The target is an HTH luxR-type domain-containing protein from Alphaproteobacteria, and the sequence used may be just one domain of it. The site combines a loop stretch rich in nonpolar side chains with neighboring helices, and the binder is a 124-residue nanobody.

Target sequence: MTAQFALDESAGLKGQGNSVAGCARWPINLYDVMTPRQLEIMLLLCEGMVNKQIAYELDVSIATIKVHIRNAITRLGAKNRTNAVAIVAANSAIFRNAAG

Starting nanobody: QVQLQESGGGLVQAGGSLKLSCTASGLTFNTIALGWFRQIARKKREFVASIILLNGRLNYLDSVKGRFIISRDDAKNTLYLQMNSLKPEDTAVYYCAAHVMKVVGLLIEFEDYWGQGTQVTVSS

Residues are numbered sequentially along each chain, not by an antibody scheme. All structures and binding effects described here are computed, not measured. Each variant edits the current lead and is compared with it.

What does E111V in the nanobody's CDR3 do to the starting design? It is predicted to boost binding and becomes the current lead. Glutamate lay against target K14, whereas valine meets target L13, plausibly a better nonpolar match. Binder T31 also gains a backbone hydrogen bond to target R75.

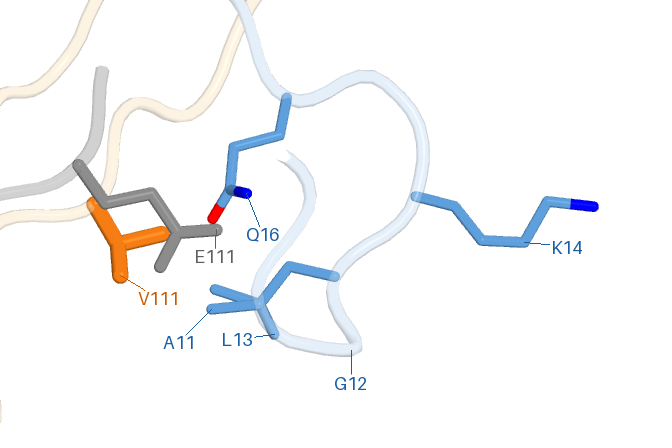
E111V near target L13 and K14, with the old side chain gray, the new one orange and target residues blue. Throughout, dashed lines are the polar contacts of just the one model drawn; some don't hold up in repeat predictions, and the text doesn't count them.

How does D112N, next door, fare? It scores about level, so the lead stands. Asparagine packs against target W26 and hydrogen bonds to it just as aspartate does, suggesting that the negative charge is dispensable.

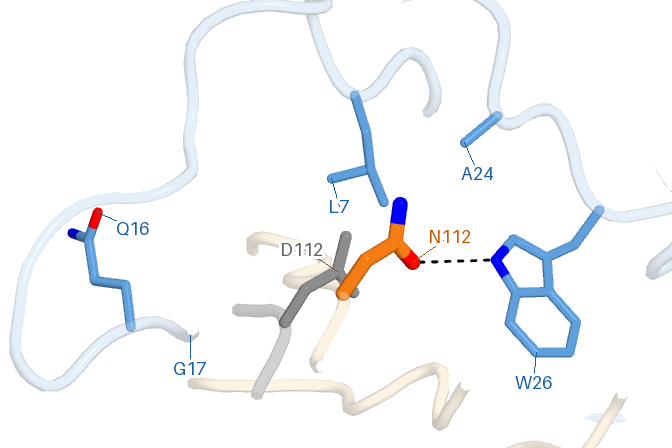
D112N beside target A24 and W26.

What follows from A33V in CDR1? Predicted affinity is essentially unchanged, and alanine stays. The larger valine keeps target W26 and reaches target I28, but binder H99 loses its own contact with I28, so the gains and losses may cancel.

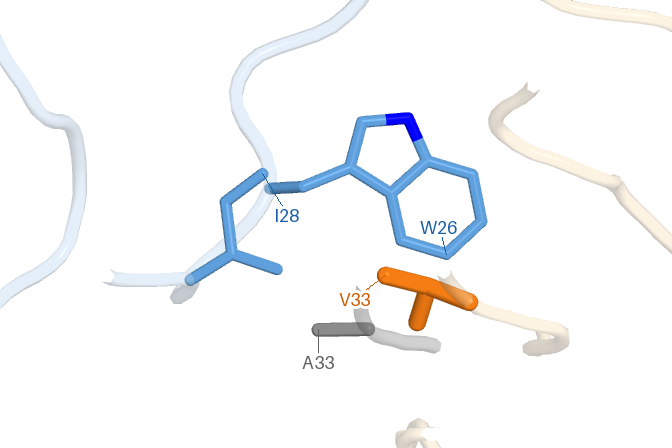
A33V with target W26 and I28.

And H99I in CDR3? It roughly ties with the current lead and is not kept. Although the pose shifts, isoleucine covers the same target residues as histidine, W26 and I28, so the imidazole ring appears unnecessary.

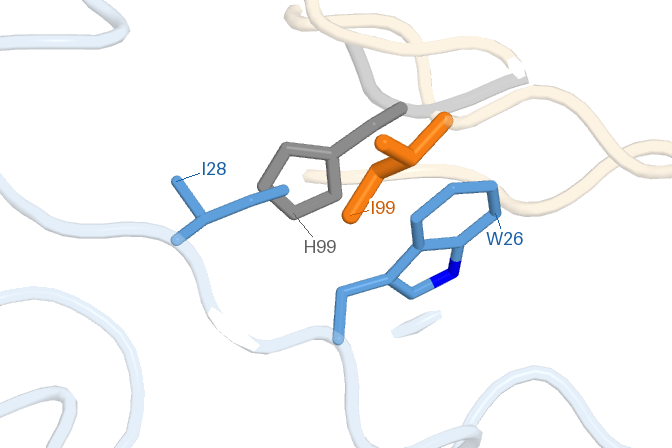
H99I with target W26 and I28.

What happens when S50L and I52A in CDR2 are combined with H99N? The variant is superior by the score, and all three edits carry forward. Leucine adds target P27 to serine's contact with W26, alanine still touches target D32, and asparagine keeps W26 but leaves I28. Fuller nonpolar cover of the W26 loop may help, but the pose shifts and no single edit can take the credit.

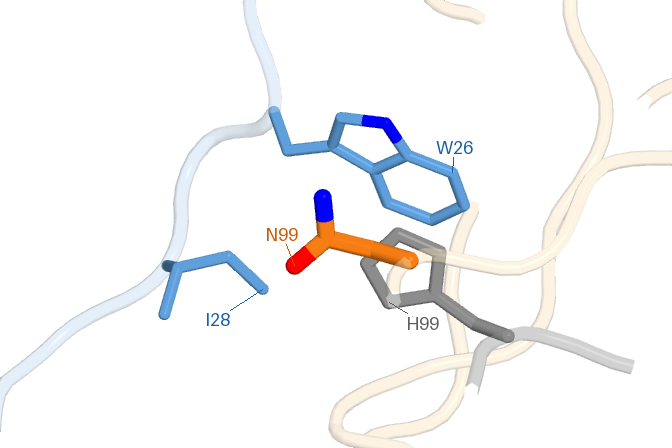
H99N with target W26 and I28.

How do I32L in CDR1 and N99R and V111E in CDR3 perform together? Predicted affinity is lower, so the lead is retained. Leucine keeps target V33 but gives up I28 and D32, while arginine gains target I28 and a hydrogen bond to the A24 backbone. Glutamate only grazes target K14, where valine by now had no stable partner. Undoing the earlier E111V may contribute, though the effects cannot be separated.

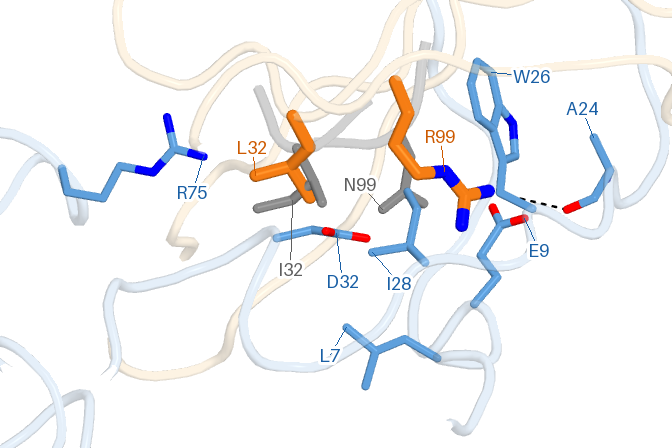
I32L and N99R among target A24, W26, I28 and D32.

What is the effect of L106D in CDR3? It is predicted to diminish binding and is dropped. The backbone hydrogen bond to target N91 survives, but leucine's packing against target A86 and A90 disappears. A carboxylate is probably costly to hold beside this nonpolar helix face.

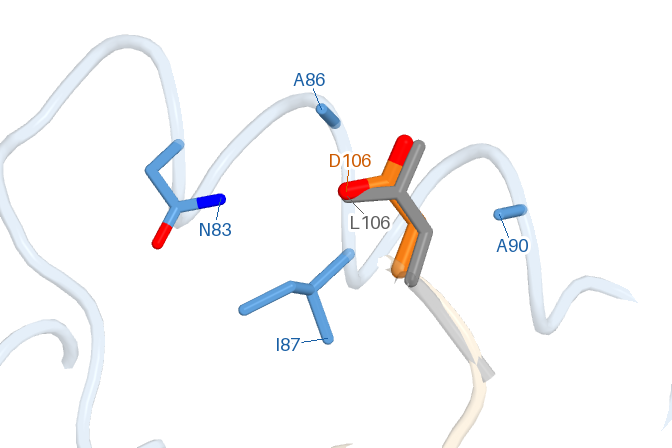
L106D near target A86, I87 and A90, with the old binder laid onto the new pose.

Where does N30Q in CDR1 leave the design? It scores above the current lead and replaces it. Asparagine only brushed target R75. Glutamine, one methylene longer, hydrogen bonds to the backbone of target T74 and R75 and packs against R75 and L76 as the pose shifts. The extra reach seems to bring its amide to the end of the helix, where backbone carbonyls are often available.

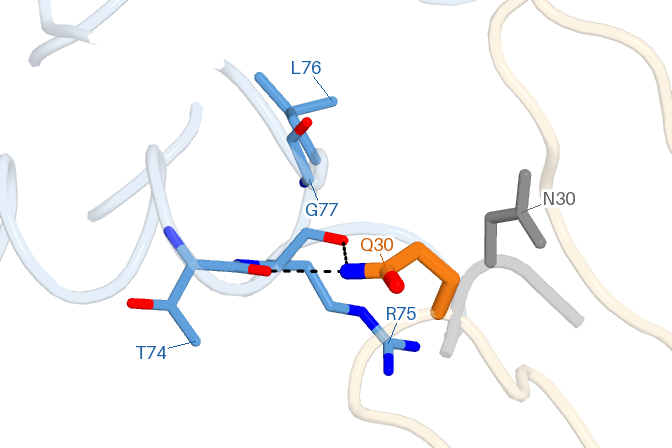
N30Q beside target T74, R75, L76 and G77.

What comes of Q30H with A52P in CDR2 and A97F in CDR3? The variant scores far below the current lead and is discarded. Histidine merely skims target T74 through G77, without glutamine's hydrogen bonds. Proline and phenylalanine keep the alanines' contacts with target D32 and W26, respectively. Binder R57 also loses its salt bridge to target D32 and its bond to the P27 backbone, so lost polar contacts at two sites may explain the fall.

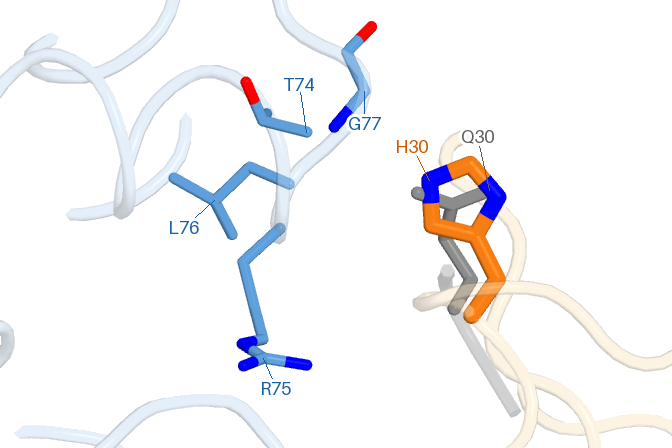
Q30H beside target T74, R75, L76 and G77.

What does L106G do? Predicted binding barely moves, and leucine stays. Glycine gives up target A86 and A90 but keeps the backbone bond to N91. Since that packing is expendable, the earlier aspartate penalty more likely came from the charge.

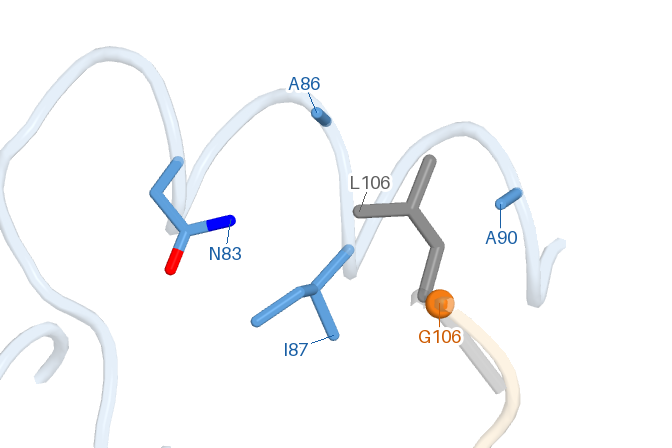
L106G near target A86, I87 and A90.

How does L34I in CDR1 fare alongside I108E and D112Y in CDR3? The variant is far inferior by the score and is set aside. Position 34 hardly meets target W26 either way. Glutamate forfeits isoleucine's packing against target I87, N91, I94 and F95, along with its backbone bond to N91. Tyrosine rests against target C23 and W26 but lacks aspartate's hydrogen bond. Charge in the greasy patch is a likely culprit, though it is not tested alone.

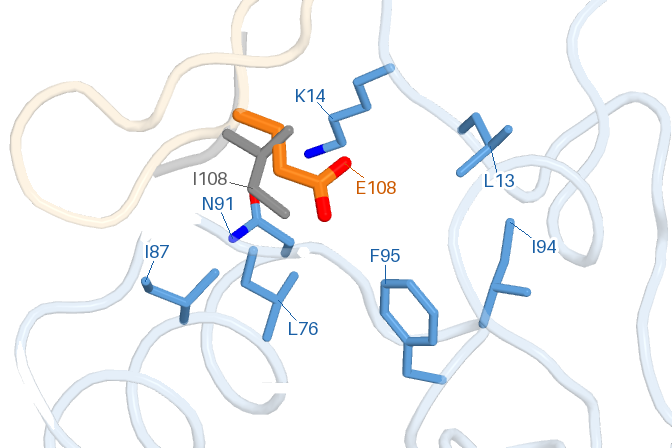
I108E among target I87, N91, I94 and F95.

What about G35V in CDR1 with N55S and R57K in CDR2? Predicted affinity is much lower, and none is kept. Valine now presses on target W26, and the pose shifts. Serine still bonds to target D32 but not to the Y31 backbone. Lysine finds no lasting partner, where arginine bridged target D32 and the P27 backbone. Arginine's branched head may matter more than charge alone, although valine could also be crowding W26.

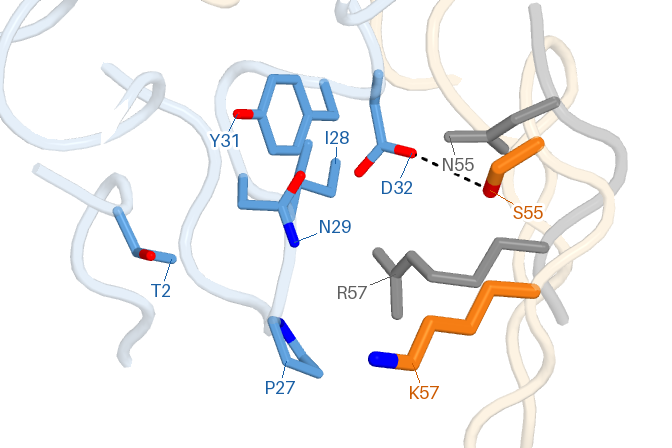
R57K and N55S near target P27, Y31 and D32.

How does L54N in CDR2 compare? It scores below the current lead, which stands. Leucine nestles among target D32, M34, T35 and R75, while asparagine retains only R75. The polar amide apparently fills this recess less well.

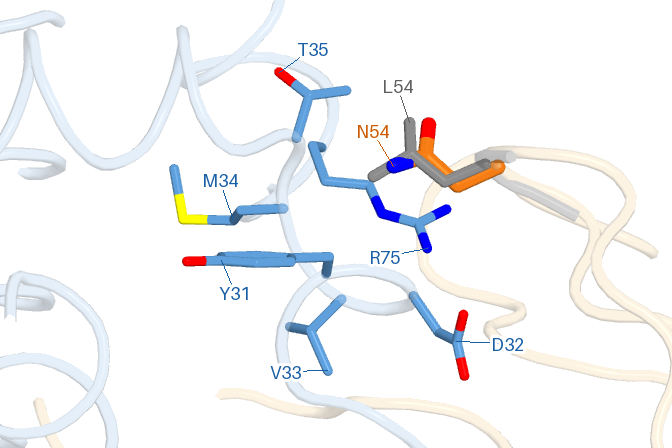
L54N among target D32, M34, T35 and R75.

What does N55K do on its own? The score is about the same, and asparagine remains. Lysine loses the hydrogen bonds to target Y31 and D32 and forms no stable replacement. Those bonds seem to add little, which points away from N55S as the main cause of the earlier drop.

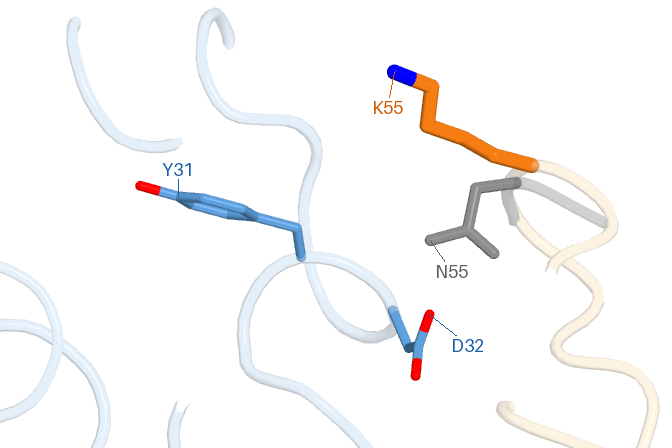
N55K near target Y31 and D32.

And L106I? It is on a par with the current lead and is not adopted. Isoleucine trades target A86 for I87 while keeping A90 and the backbone bond to N91, apparently an even exchange.

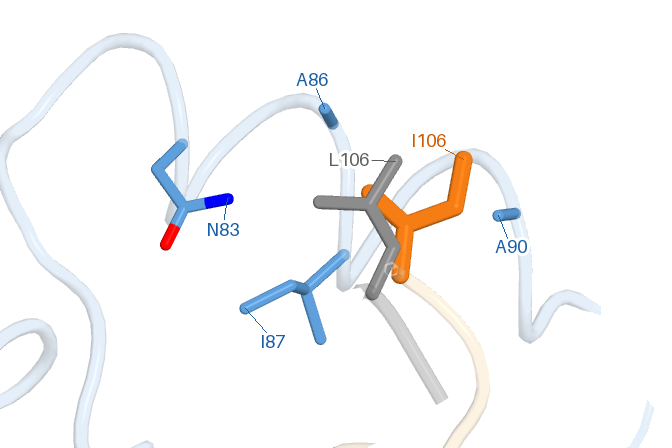
L106I near target A86, I87 and A90.

How does N99I turn out? Predicted affinity holds steady, and the lead is unchanged. In the current pose, asparagine touches both target W26 and I28, and so does isoleucine. As with H99I, a more hydrophobic side chain brings no evident benefit.

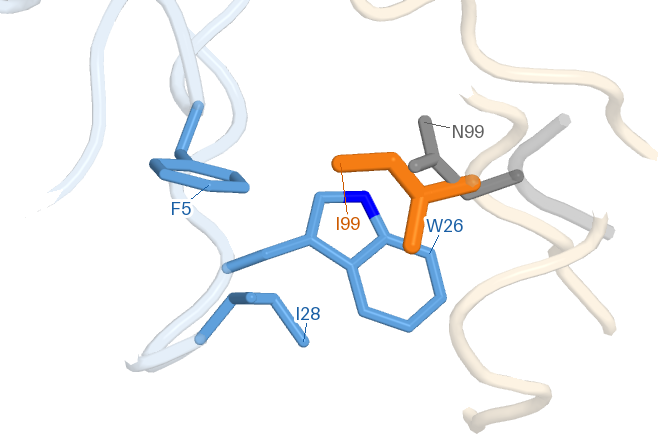
N99I with target F5, W26 and I28.

What results from N59F in CDR2? The variant scores much like the current lead and is not retained. Both side chains lie against target P27, and the aromatic ring finds no additional partner.

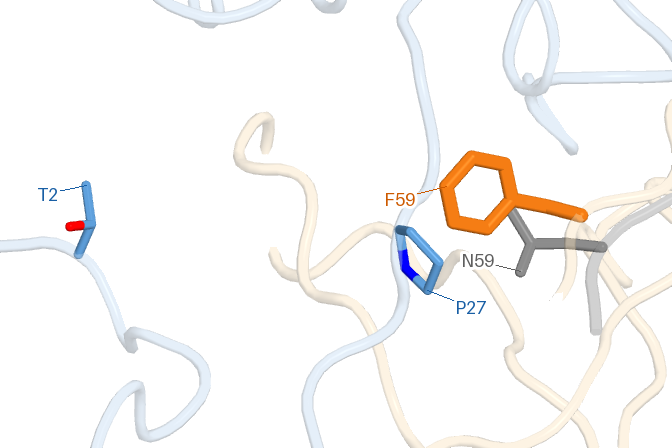
N59F near target T2 and P27.

What happens with A33T, I108Y and D112F together? They are predicted to diminish binding sharply and are rejected. Threonine hydrogen bonds to target W26 but leaves I28. Tyrosine reaches target L76 yet loses I94 and the backbone bond to N91. Phenylalanine gives up aspartate's bond to target W26, adding packing with L7, L13 and K14 and backbone bonds with K14 and Q16. Binder Q30 and T31 also lose contacts with target R75, so the bulky rings may be unsettling the wider fit.

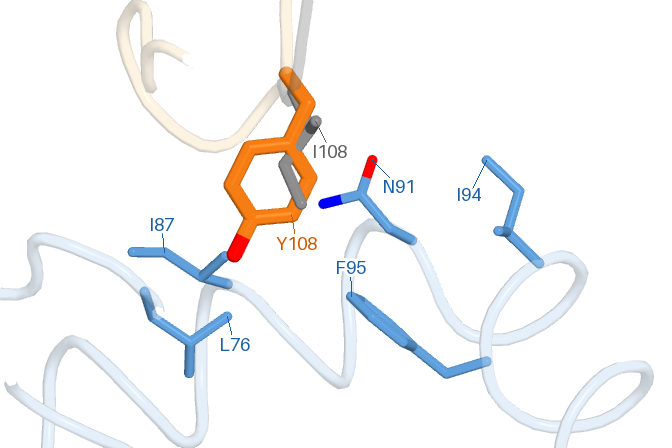
I108Y among target L76, I87, N91, I94 and F95.

How does L106Y fare? It makes no real difference to predicted binding, and leucine stays. Tyrosine keeps target A86 and the backbone bond to N91 but loses A90, further suggesting tolerance for uncharged side chains of very different sizes.

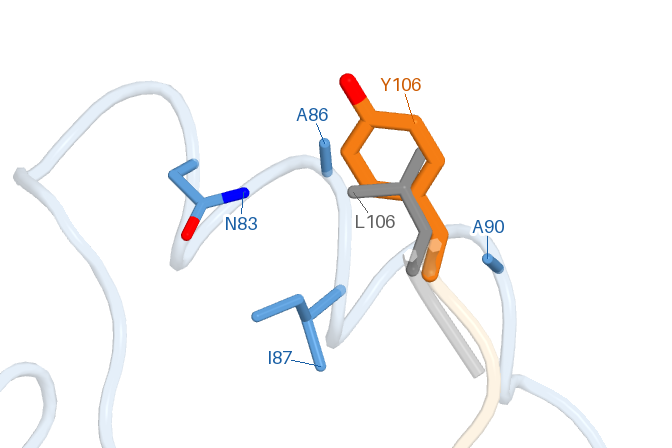
L106Y near target A86, I87 and A90.

The best design overall is therefore the N30Q variant, which also carries S50L, I52A, H99N and E111V. It scores far above the start, and its interface is predicted with confidence.

Final nanobody: QVQLQESGGGLVQAGGSLKLSCTASGLTFQTIALGWFRQIARKKREFVALIALLNGRLNYLDSVKGRFIISRDDAKNTLYLQMNSLKPEDTAVYYCAANVMKVVGLLIEFVDYWGQGTQVTVSS

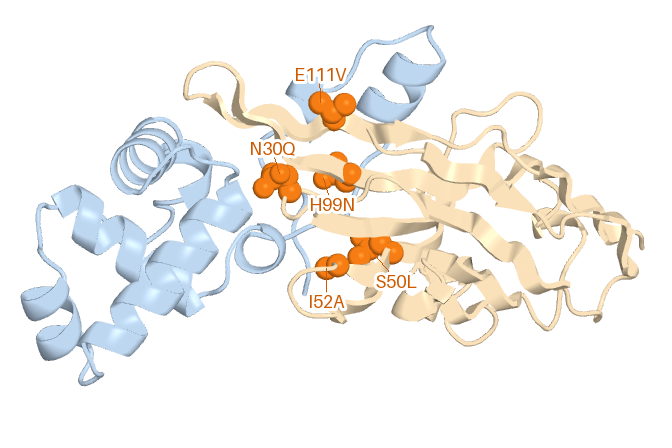
The final complex, with the target pale blue, the binder pale orange and side chains that differ from the start as orange spheres.

The predictions favor a binder that surrounds target W26 and P27 with mostly nonpolar side chains, here A33, F37, F47, L50 and A97, with D112 or an asparagine supplying a hydrogen bond. Single edits give the clearest evidence: glutamine at binder position 30 to reach the backbone of target T74 and R75, leucine at 54 beside target M34 and T35, and valine over glutamate at 111. Combined edits suggest keeping binder R57 against target D32, and I108 against target I87, I94 and F95 with its backbone bond to N91.

Binder positions 55, 59 and 99 tolerate the single edits tried, as does 106 when uncharged. The predictions disfavor an acid at 106 and a polar amide at 54. Less certainly, they also argue against histidine at 30, lysine at 57, glutamate or tyrosine at 108, and aromatic rings at 112.